The target was a DUF4176 domain-containing protein from Streptococcus, possibly a single domain of it: MKEEQMILFARALSRCNLSEKDQEVLTVVAMTLSGHPDVFRACYIAFMNDEPSYHYHPMIGAPLEFFYEKELVRIRRLQEEVILPRSLFIQYASYVDLCLSRIYPLGSVVELDRELLPKDLVESFESEQMDFFVVLSGRRVDLANGHYVDYIGHGYPFGLRFDTSPLFLSNLFIKRVVSEGYSDTVDEHYCQEALRKDYLDAGLISSVYAEEEVNED

The starting design was a 65-residue minibinder: MTRAQRRLLRALRRRLRRLKREYRRLRRSGDNSPGAFYRKFQLRAQIRLLKNKIKYLEAVFRRSR

Structure prediction before any mutation:
Amino acid sequence: MKEEQMILFARALSRCNLSEKDQEVLTVVAMTLSGHPDVFRACYIAFMNDEPSYHYHPMIGAPLEFFYEKELVRIRRLQEEVILPRSLFIQYASYVDLCLSRIYPLGSVVELDRELLPKDLVESFESEQMDFFVVLSGRRVDLANGHYVDYIGHGYPFGLRFDTSPLFLSNLFIKRVVSEGYSDTVDEHYCQEALRKDYLDAGLISSVYAEEEVNED
Amino acid sequence: MTRAQRRLLRALRRRLRRLKREYRRLRRSGDNSPGAFYRKFQLRAQIRLLKNKIKYLEAVFRRSR
Repeated sequence: MKEEQMILFARALSRCNLSEKDQEVLTVVAMTLSGHPDVFRACYIAFMNDEPSYHYHPMIGAPLEFFYEKELVRIRRLQEEVILPRSLFIQYASYVDLCLSRIYPLGSVVELDRELLPKDLVESFESEQMDFFVVLSGRRVDLANGHYVDYIGHGYPFGLRFDTSPLFLSNLFIKRVVSEGYSDTVDEHYCQEALRKDYLDAGLISSVYAEEEVNED
Repeated sequence: MTRAQRRLLRALRRRLRRLKREYRRLRRSGDNSPGAFYRKFQLRAQIRLLKNKIKYLEAVFRRSR
């Protein structure tokens, strides 16, 4: 985990109404979640599905336990526990994602989680005997409403064509990274400054964490 | 604004209205399945990007007289 990402996350977390002790525990939890995207995704999907809990029991390292109560989320690690209102847990997850999640390079190929896709899309992939692969061409696209879309991509192997439509993705829909695209220090600087720091300062969050009605006029 | 520019904007606005209707239908349906969540996520992004595109083109077409 890069130090500048953790400094940015600490700044984000300081804006929450949390004790210093709770911030310390939540920072350690955030390091685990960001280091294990599959765990972060599963934890949040369980939360969205109103499951009673989610448990992460690694072979090495401390277990994490999440208990999803009516208006509260209880997070337990070792002998420590943090209790958050649901709205604050959502905000916390949005900051973990914004500040700490990997931003895959342009041209990366990702596999979608078929369990989260509508039947017609799943059937279209399966009828062609295709994997659920998407080539990423856009990252953290600002929607000009306080939210961004994590990725824009197109189905592999077709890519961008006149007869294909882009797919809009969040990290929650991505099961794994099949192949990472090209990245160097130019890309790392762009991600840290433009896609993380500037977005935090502008108050942007991923649209997956902030559902808003499209009821203008 | 040219005739072609007016036709383009009208077509985009029609598409925007269709997307908004579909999104409202899904929200009102009460379908909370993962597939419905994915579809609503797609529609929110499509709607916002199309709105932004229309605003951009309106500004550009106004300047080009």

The site combined a hydrophobic patch (target Leu117, Pro118, Leu121 and Phe173), a strand carrying Phe168, a loop around Leu143 and an acidic C-terminal tail. The binder engaged it mainly through its second helix, with the first helix approaching the tail. Below, residues numbered above 65 are the target's, and lower numbers are the binder's unless marked otherwise.

All structures and outcomes described here were computed, and none was measured. Each variant was made from, and compared with, the best design up to that point, called the reference.

## Variant 1: Y38L

Y38L, in the second helix, was predicted to diminish binding sharply. Tyr38 had rested on the hydrophobic patch, and with leucine the binder could not be placed reliably. The smaller side chain may have covered too little of this surface.

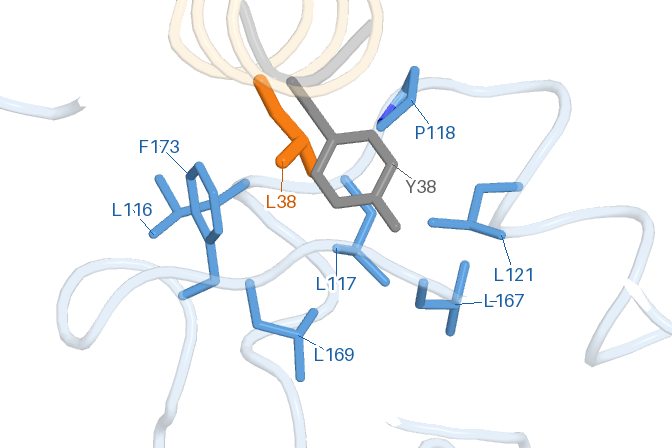
Y38L, with the old side chain gray, the new one orange and target residues, including Leu117, Leu121 and Phe173, blue. Throughout, dashed lines are the polar contacts of just the one model drawn; the description keeps to bonds found in a majority of the models.

## Variant 2: N32K, Y38F and F41L

Together, N32K, Y38F and F41L were predicted to boost binding, and this variant became the reference. Phe38 kept the tyrosine's contacts and added Leu169, consistent with a nonpolar patch suiting a ring without a hydroxyl. Leu41 retained Phe173, Ser207 and Val208 but gave up Phe168, Leu169 and Ser170. Lys32, in the loop between the helices, grazed target Asn49 and Asp50. No single replacement could be credited.

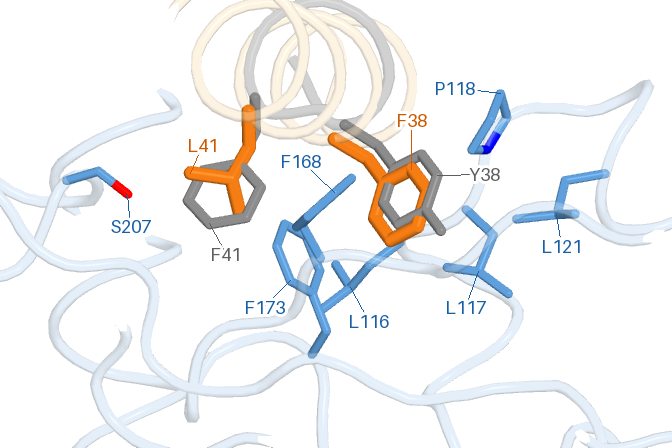
Y38F and F41L beside target Leu121, Phe168, Phe173 and Ser207.

## Variant 3: Q42L

Predicted binding fell steeply with Q42L. Gln42 had lain against Phe168 and hydrogen-bonded to its backbone, whereas the variant gave no dependable bound arrangement. A leucine side chain cannot form that bond, which probably accounted for the loss.

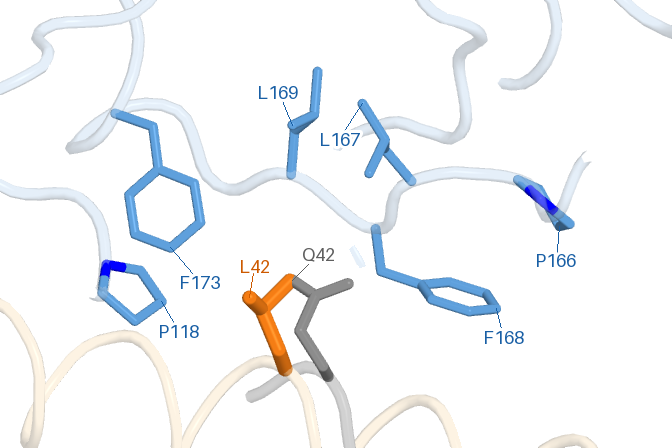
Q42L near target Pro166, Leu167, Phe168 and Leu169.

## Variant 4: K20A, R27H and Q42L

Combining K20A, R27H and Q42L was also predicted to diminish binding greatly. In the first helix, Ala20 lost a faint contact with the tail, and His27 made a hydrogen bond to Glu212 in place of a salt bridge. Leu42 still touched Phe168 but lacked the backbone bond. Given variant 3, Q42L was likely enough to explain the result.

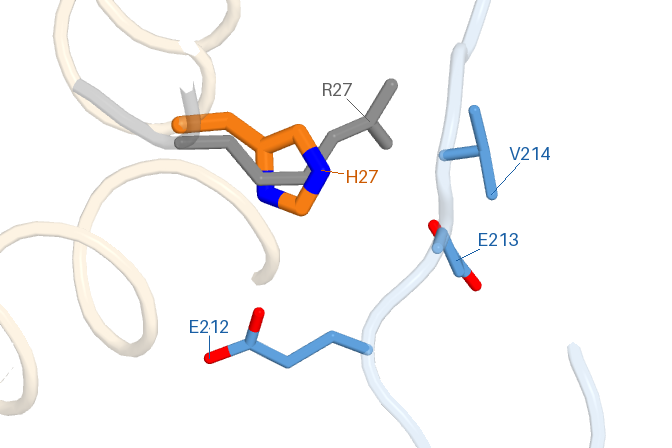
R27H beside target Glu212, Glu213 and Val214.

## Variant 5: Y23K, Q46I and N52W

Y23K, Q46I and N52W produced a large drop in predicted binding. Lys23 gained a salt bridge to Glu216, and Ile46 stayed on Phe168. Trp52 leaned on Leu143 and Ala144, giving up the asparagine's hydrogen bond to the Leu143 backbone. Although Arg48 acquired a bond to that backbone, Leu41 left Phe173, Ser207 and Val208, suggesting that the helix had shifted.

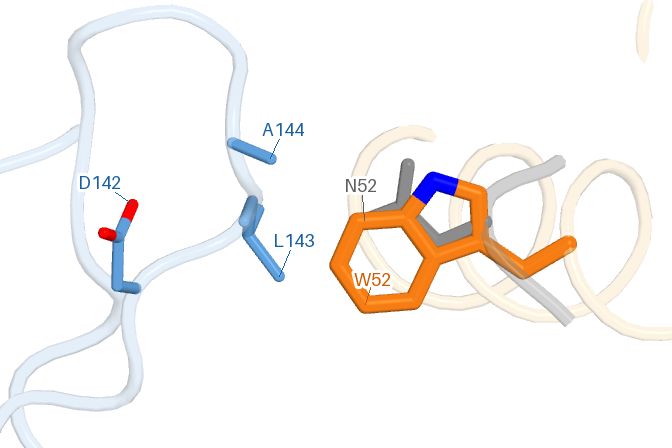
N52W beside target Asp142, Leu143 and Ala144.

## Variant 6: K20S, Y23Q and R24Y

The first-helix replacements K20S, Y23Q and R24Y were predicted to diminish binding. Lys20 and Tyr23 had only brushed the tail, and none of the new residues held a lasting contact. These small local changes explained little, although elsewhere Phe38 lost Leu169, and Leu41 exchanged Ser207 and Val208 for Leu169.

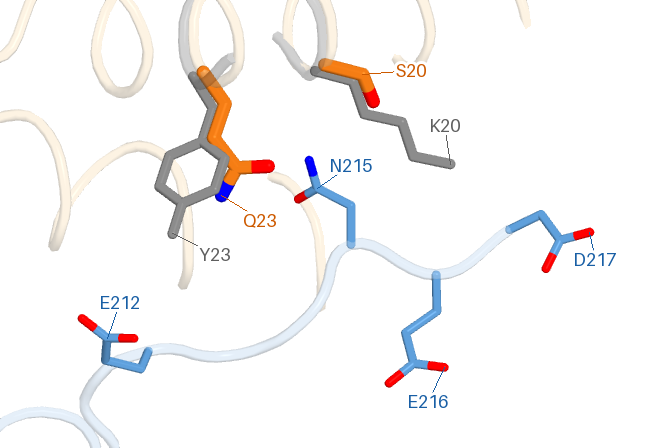
Y23Q and K20S near target Glu212, Glu216 and Asp217.

## Variant 7: A45V

A45V was predicted to boost binding and was carried forward in the new reference. Ala45, in the middle of the binding face, had reached only Phe168, while valine also met Leu143 and Val149. Its two extra methyl groups apparently filled a hydrophobic gap without disturbing other contacts.

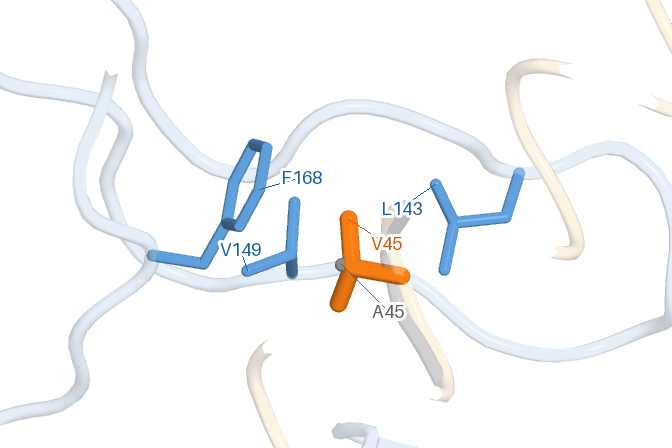
A45V with target Leu143, Val149 and Phe168.

## Variant 8: R48F

With R48F, modelled binding diminished severely. Arg48 had lain along Leu143 and Asn145 while forming a salt bridge with Glu216. Phenylalanine contacted Leu143 and Ala144 but could not pair with the acid, and Leu41 again left its three partners. The position appeared to need charge as well as nonpolar surface.

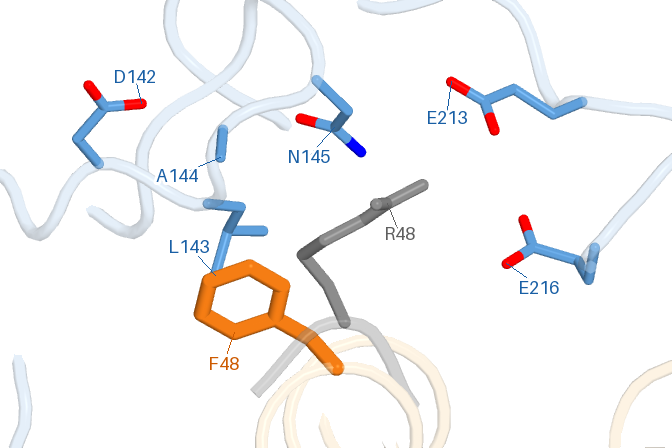
R48F near target Leu143, Ala144, Asn145 and Glu216.

## Variant 9: P34F, F38V and L49I

The set P34F, F38V and L49I was predicted to diminish binding strongly. Phe34 extended beyond Leu116 to target Ile45, Met48, Leu172 and Phe173. However, Val38 lost Leu117, Leu121 and Leu169, and Ile49 lost Leu143. Removing the ring at position 38 was a plausible cause, in line with variant 1, though it was not isolated here.

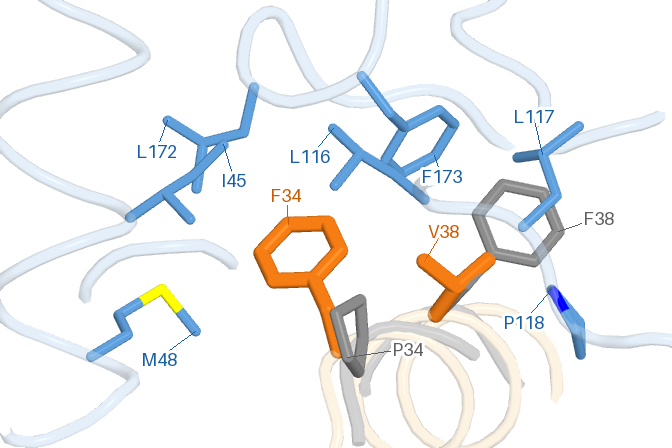
F38V and P34F with target Met48, Leu116, Pro118 and Phe173.

## Variant 10: K20Y

K20Y left predicted binding essentially unchanged and was not retained. A glancing contact with Glu216 gave way to equally light ones with Asn215 and Asp217, as might be expected at the rim of the interface.

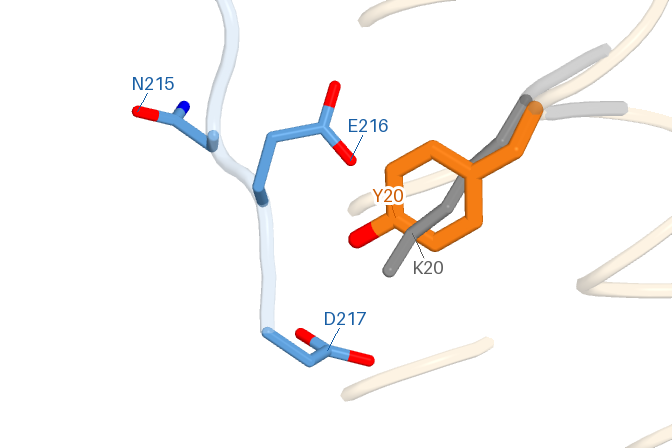
K20Y near target Asn215, Glu216 and Asp217.

## Variant 11: K20I, F38W and V45A

K20I, F38W and V45A together greatly diminished computed binding. Ile20 settled against the tail, and Trp38 added Leu112 and Leu167 to the phenylalanine's contacts. Ala45, however, surrendered Leu143 and Val149, reversing the gain of variant 7, and Leu41 lost Ser207 and Val208. Tryptophan may have been too bulky, but its effect could not be separated from the others.

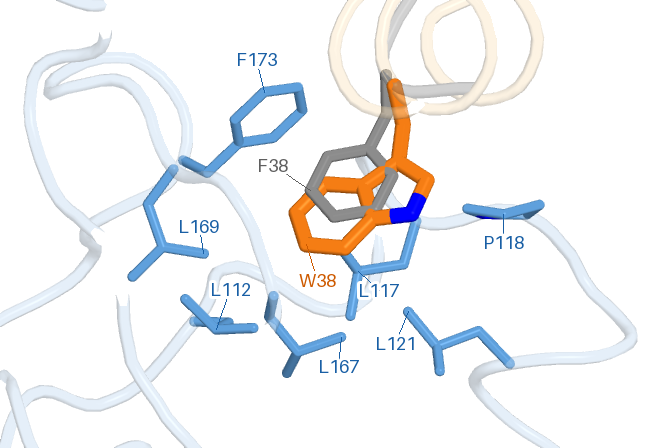
F38W among target Leu112, Leu121, Leu167 and Phe173.

## Variant 12: K20V, R27K and Q42N

After K20V, R27K and Q42N, predicted binding stayed about level, so the reference was kept. Asn42 preserved the hydrogen bond to the Phe168 backbone, supporting the inference that the amide mattered more than side-chain length. Val20 gained contacts along Val214, Asn215 and Glu216, whereas Lys27 disengaged and both positions 27 and 40 lost their salt bridges to Glu212. These changes may have offset one another.

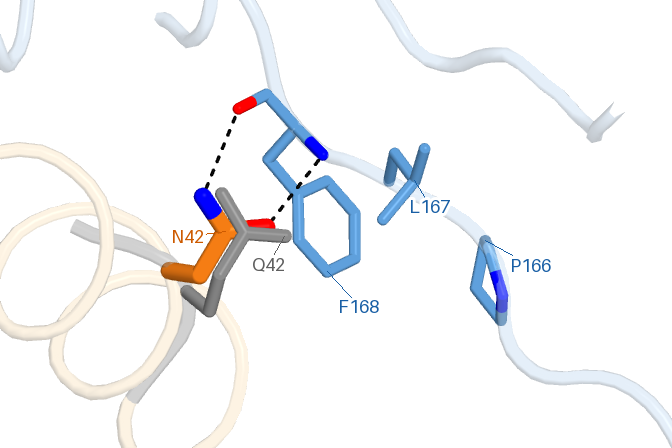
Q42N beside target Pro166, Leu167 and Phe168.

## Variant 13: R39P

R39P was predicted to diminish binding drastically. Proline kept the contact with Pro118 but removed the salt bridge to Asp120, and Leu41 lost its three partners. Because proline lacks a backbone amide hydrogen, it may also have distorted the second helix.

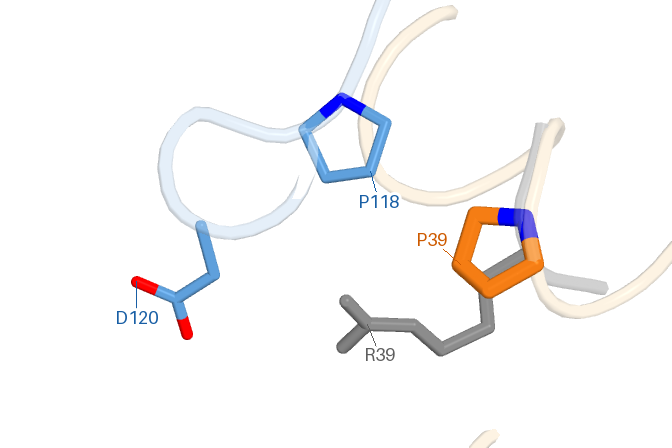
R39P with target Pro118 and Asp120.

## Variant 14: G35F

For G35F, the prediction was a large loss of binding. Gly35, near the start of the second helix, had skimmed Leu116, Leu117 and Pro118, and phenylalanine pressed against all three. The contacts alone did not explain the loss, though the ring may have hindered close approach of the helix.

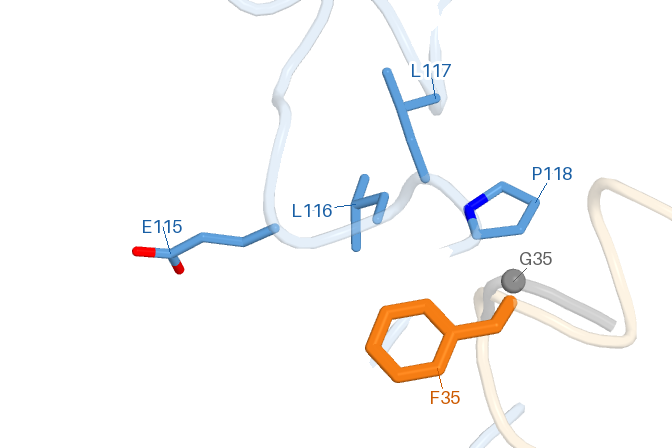
G35F beside target Leu116, Leu117 and Pro118.

## Variant 15: Q42Y

Q42Y sharply diminished predicted binding. As in variant 3, no reliable complex emerged once the glutamine on Phe168 was replaced. Tyrosine can form hydrogen bonds, but its large, rigid ring probably could not position the hydroxyl where either amide had bonded.

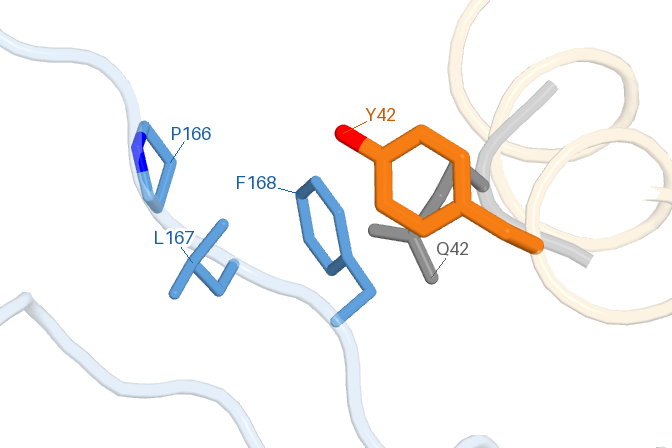
Q42Y near target Pro166, Leu167 and Phe168.

## Variant 16: L41M

L41M was predicted to diminish binding. Methionine kept Phe173 and gained Leu169 but lost Ser207 and Val208, and a new salt bridge from Arg48 to Glu213 did not compensate. Both phenylalanine and leucine had reached Ser207 and Val208, suggesting that the flexible, unbranched chain filled this spot less well.

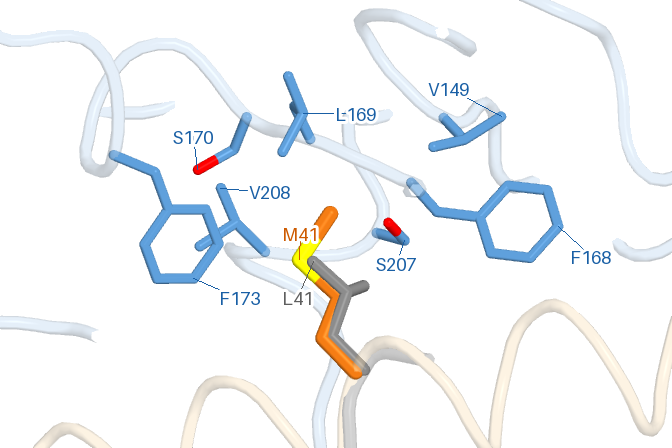
L41M with target Leu169, Phe173, Ser207 and Val208.

## Final design

The best design was variant 7, which carried N32K, Y38F, F41L and A45V: MTRAQRRLLRALRRRLRRLKREYRRLRRSGDKSPGAFFRKLQLRVQIRLLKNKIKYLEAVFRRSR

It was predicted to bind far better than the starting design, and its interface was modelled with confidence.

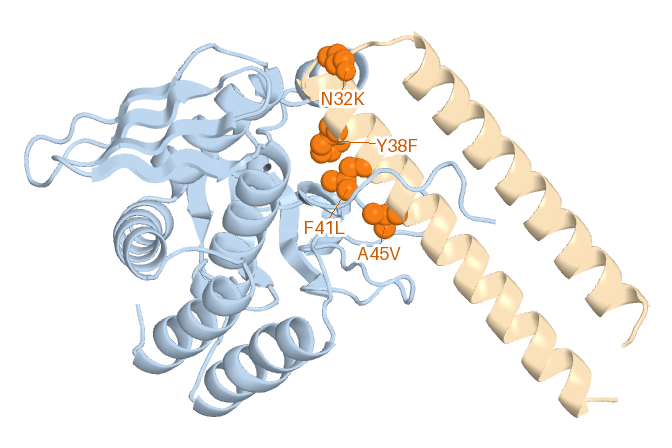
The final complex, with the target pale blue, the binder pale orange and the side chains from N32K, Y38F, F41L and A45V as orange spheres.

## What the target wants from a binder

The predictions favored a helix with closely fitted hydrophobic side chains: phenylalanine at 38 on the patch around Leu121 and Phe173, leucine at 41 against Ser207 and Val208, and valine at 45 between Leu143, Val149 and Phe168. Around this core, they favored an amide at 42 to bond with the Phe168 backbone, and arginines at 39 and 48 to pair with Asp120 and Glu216. The best design also kept Leu49 and Asn52 on Leu143, although neither was replaced alone. Position 20 appeared tolerant.

The predictions disfavored smaller aliphatic residues at 38, loss of the amide at 42, a bulky ring at 35, proline at 39, methionine at 41 and phenylalanine at 48. Separation of Leu41 from Ser207 and Val208 repeatedly accompanied weaker predicted binding, and extra contacts from large aromatic residues did not ensure a gain. The one improvement traceable to a single replacement came from a modest increase in size that left the existing polar bonds intact.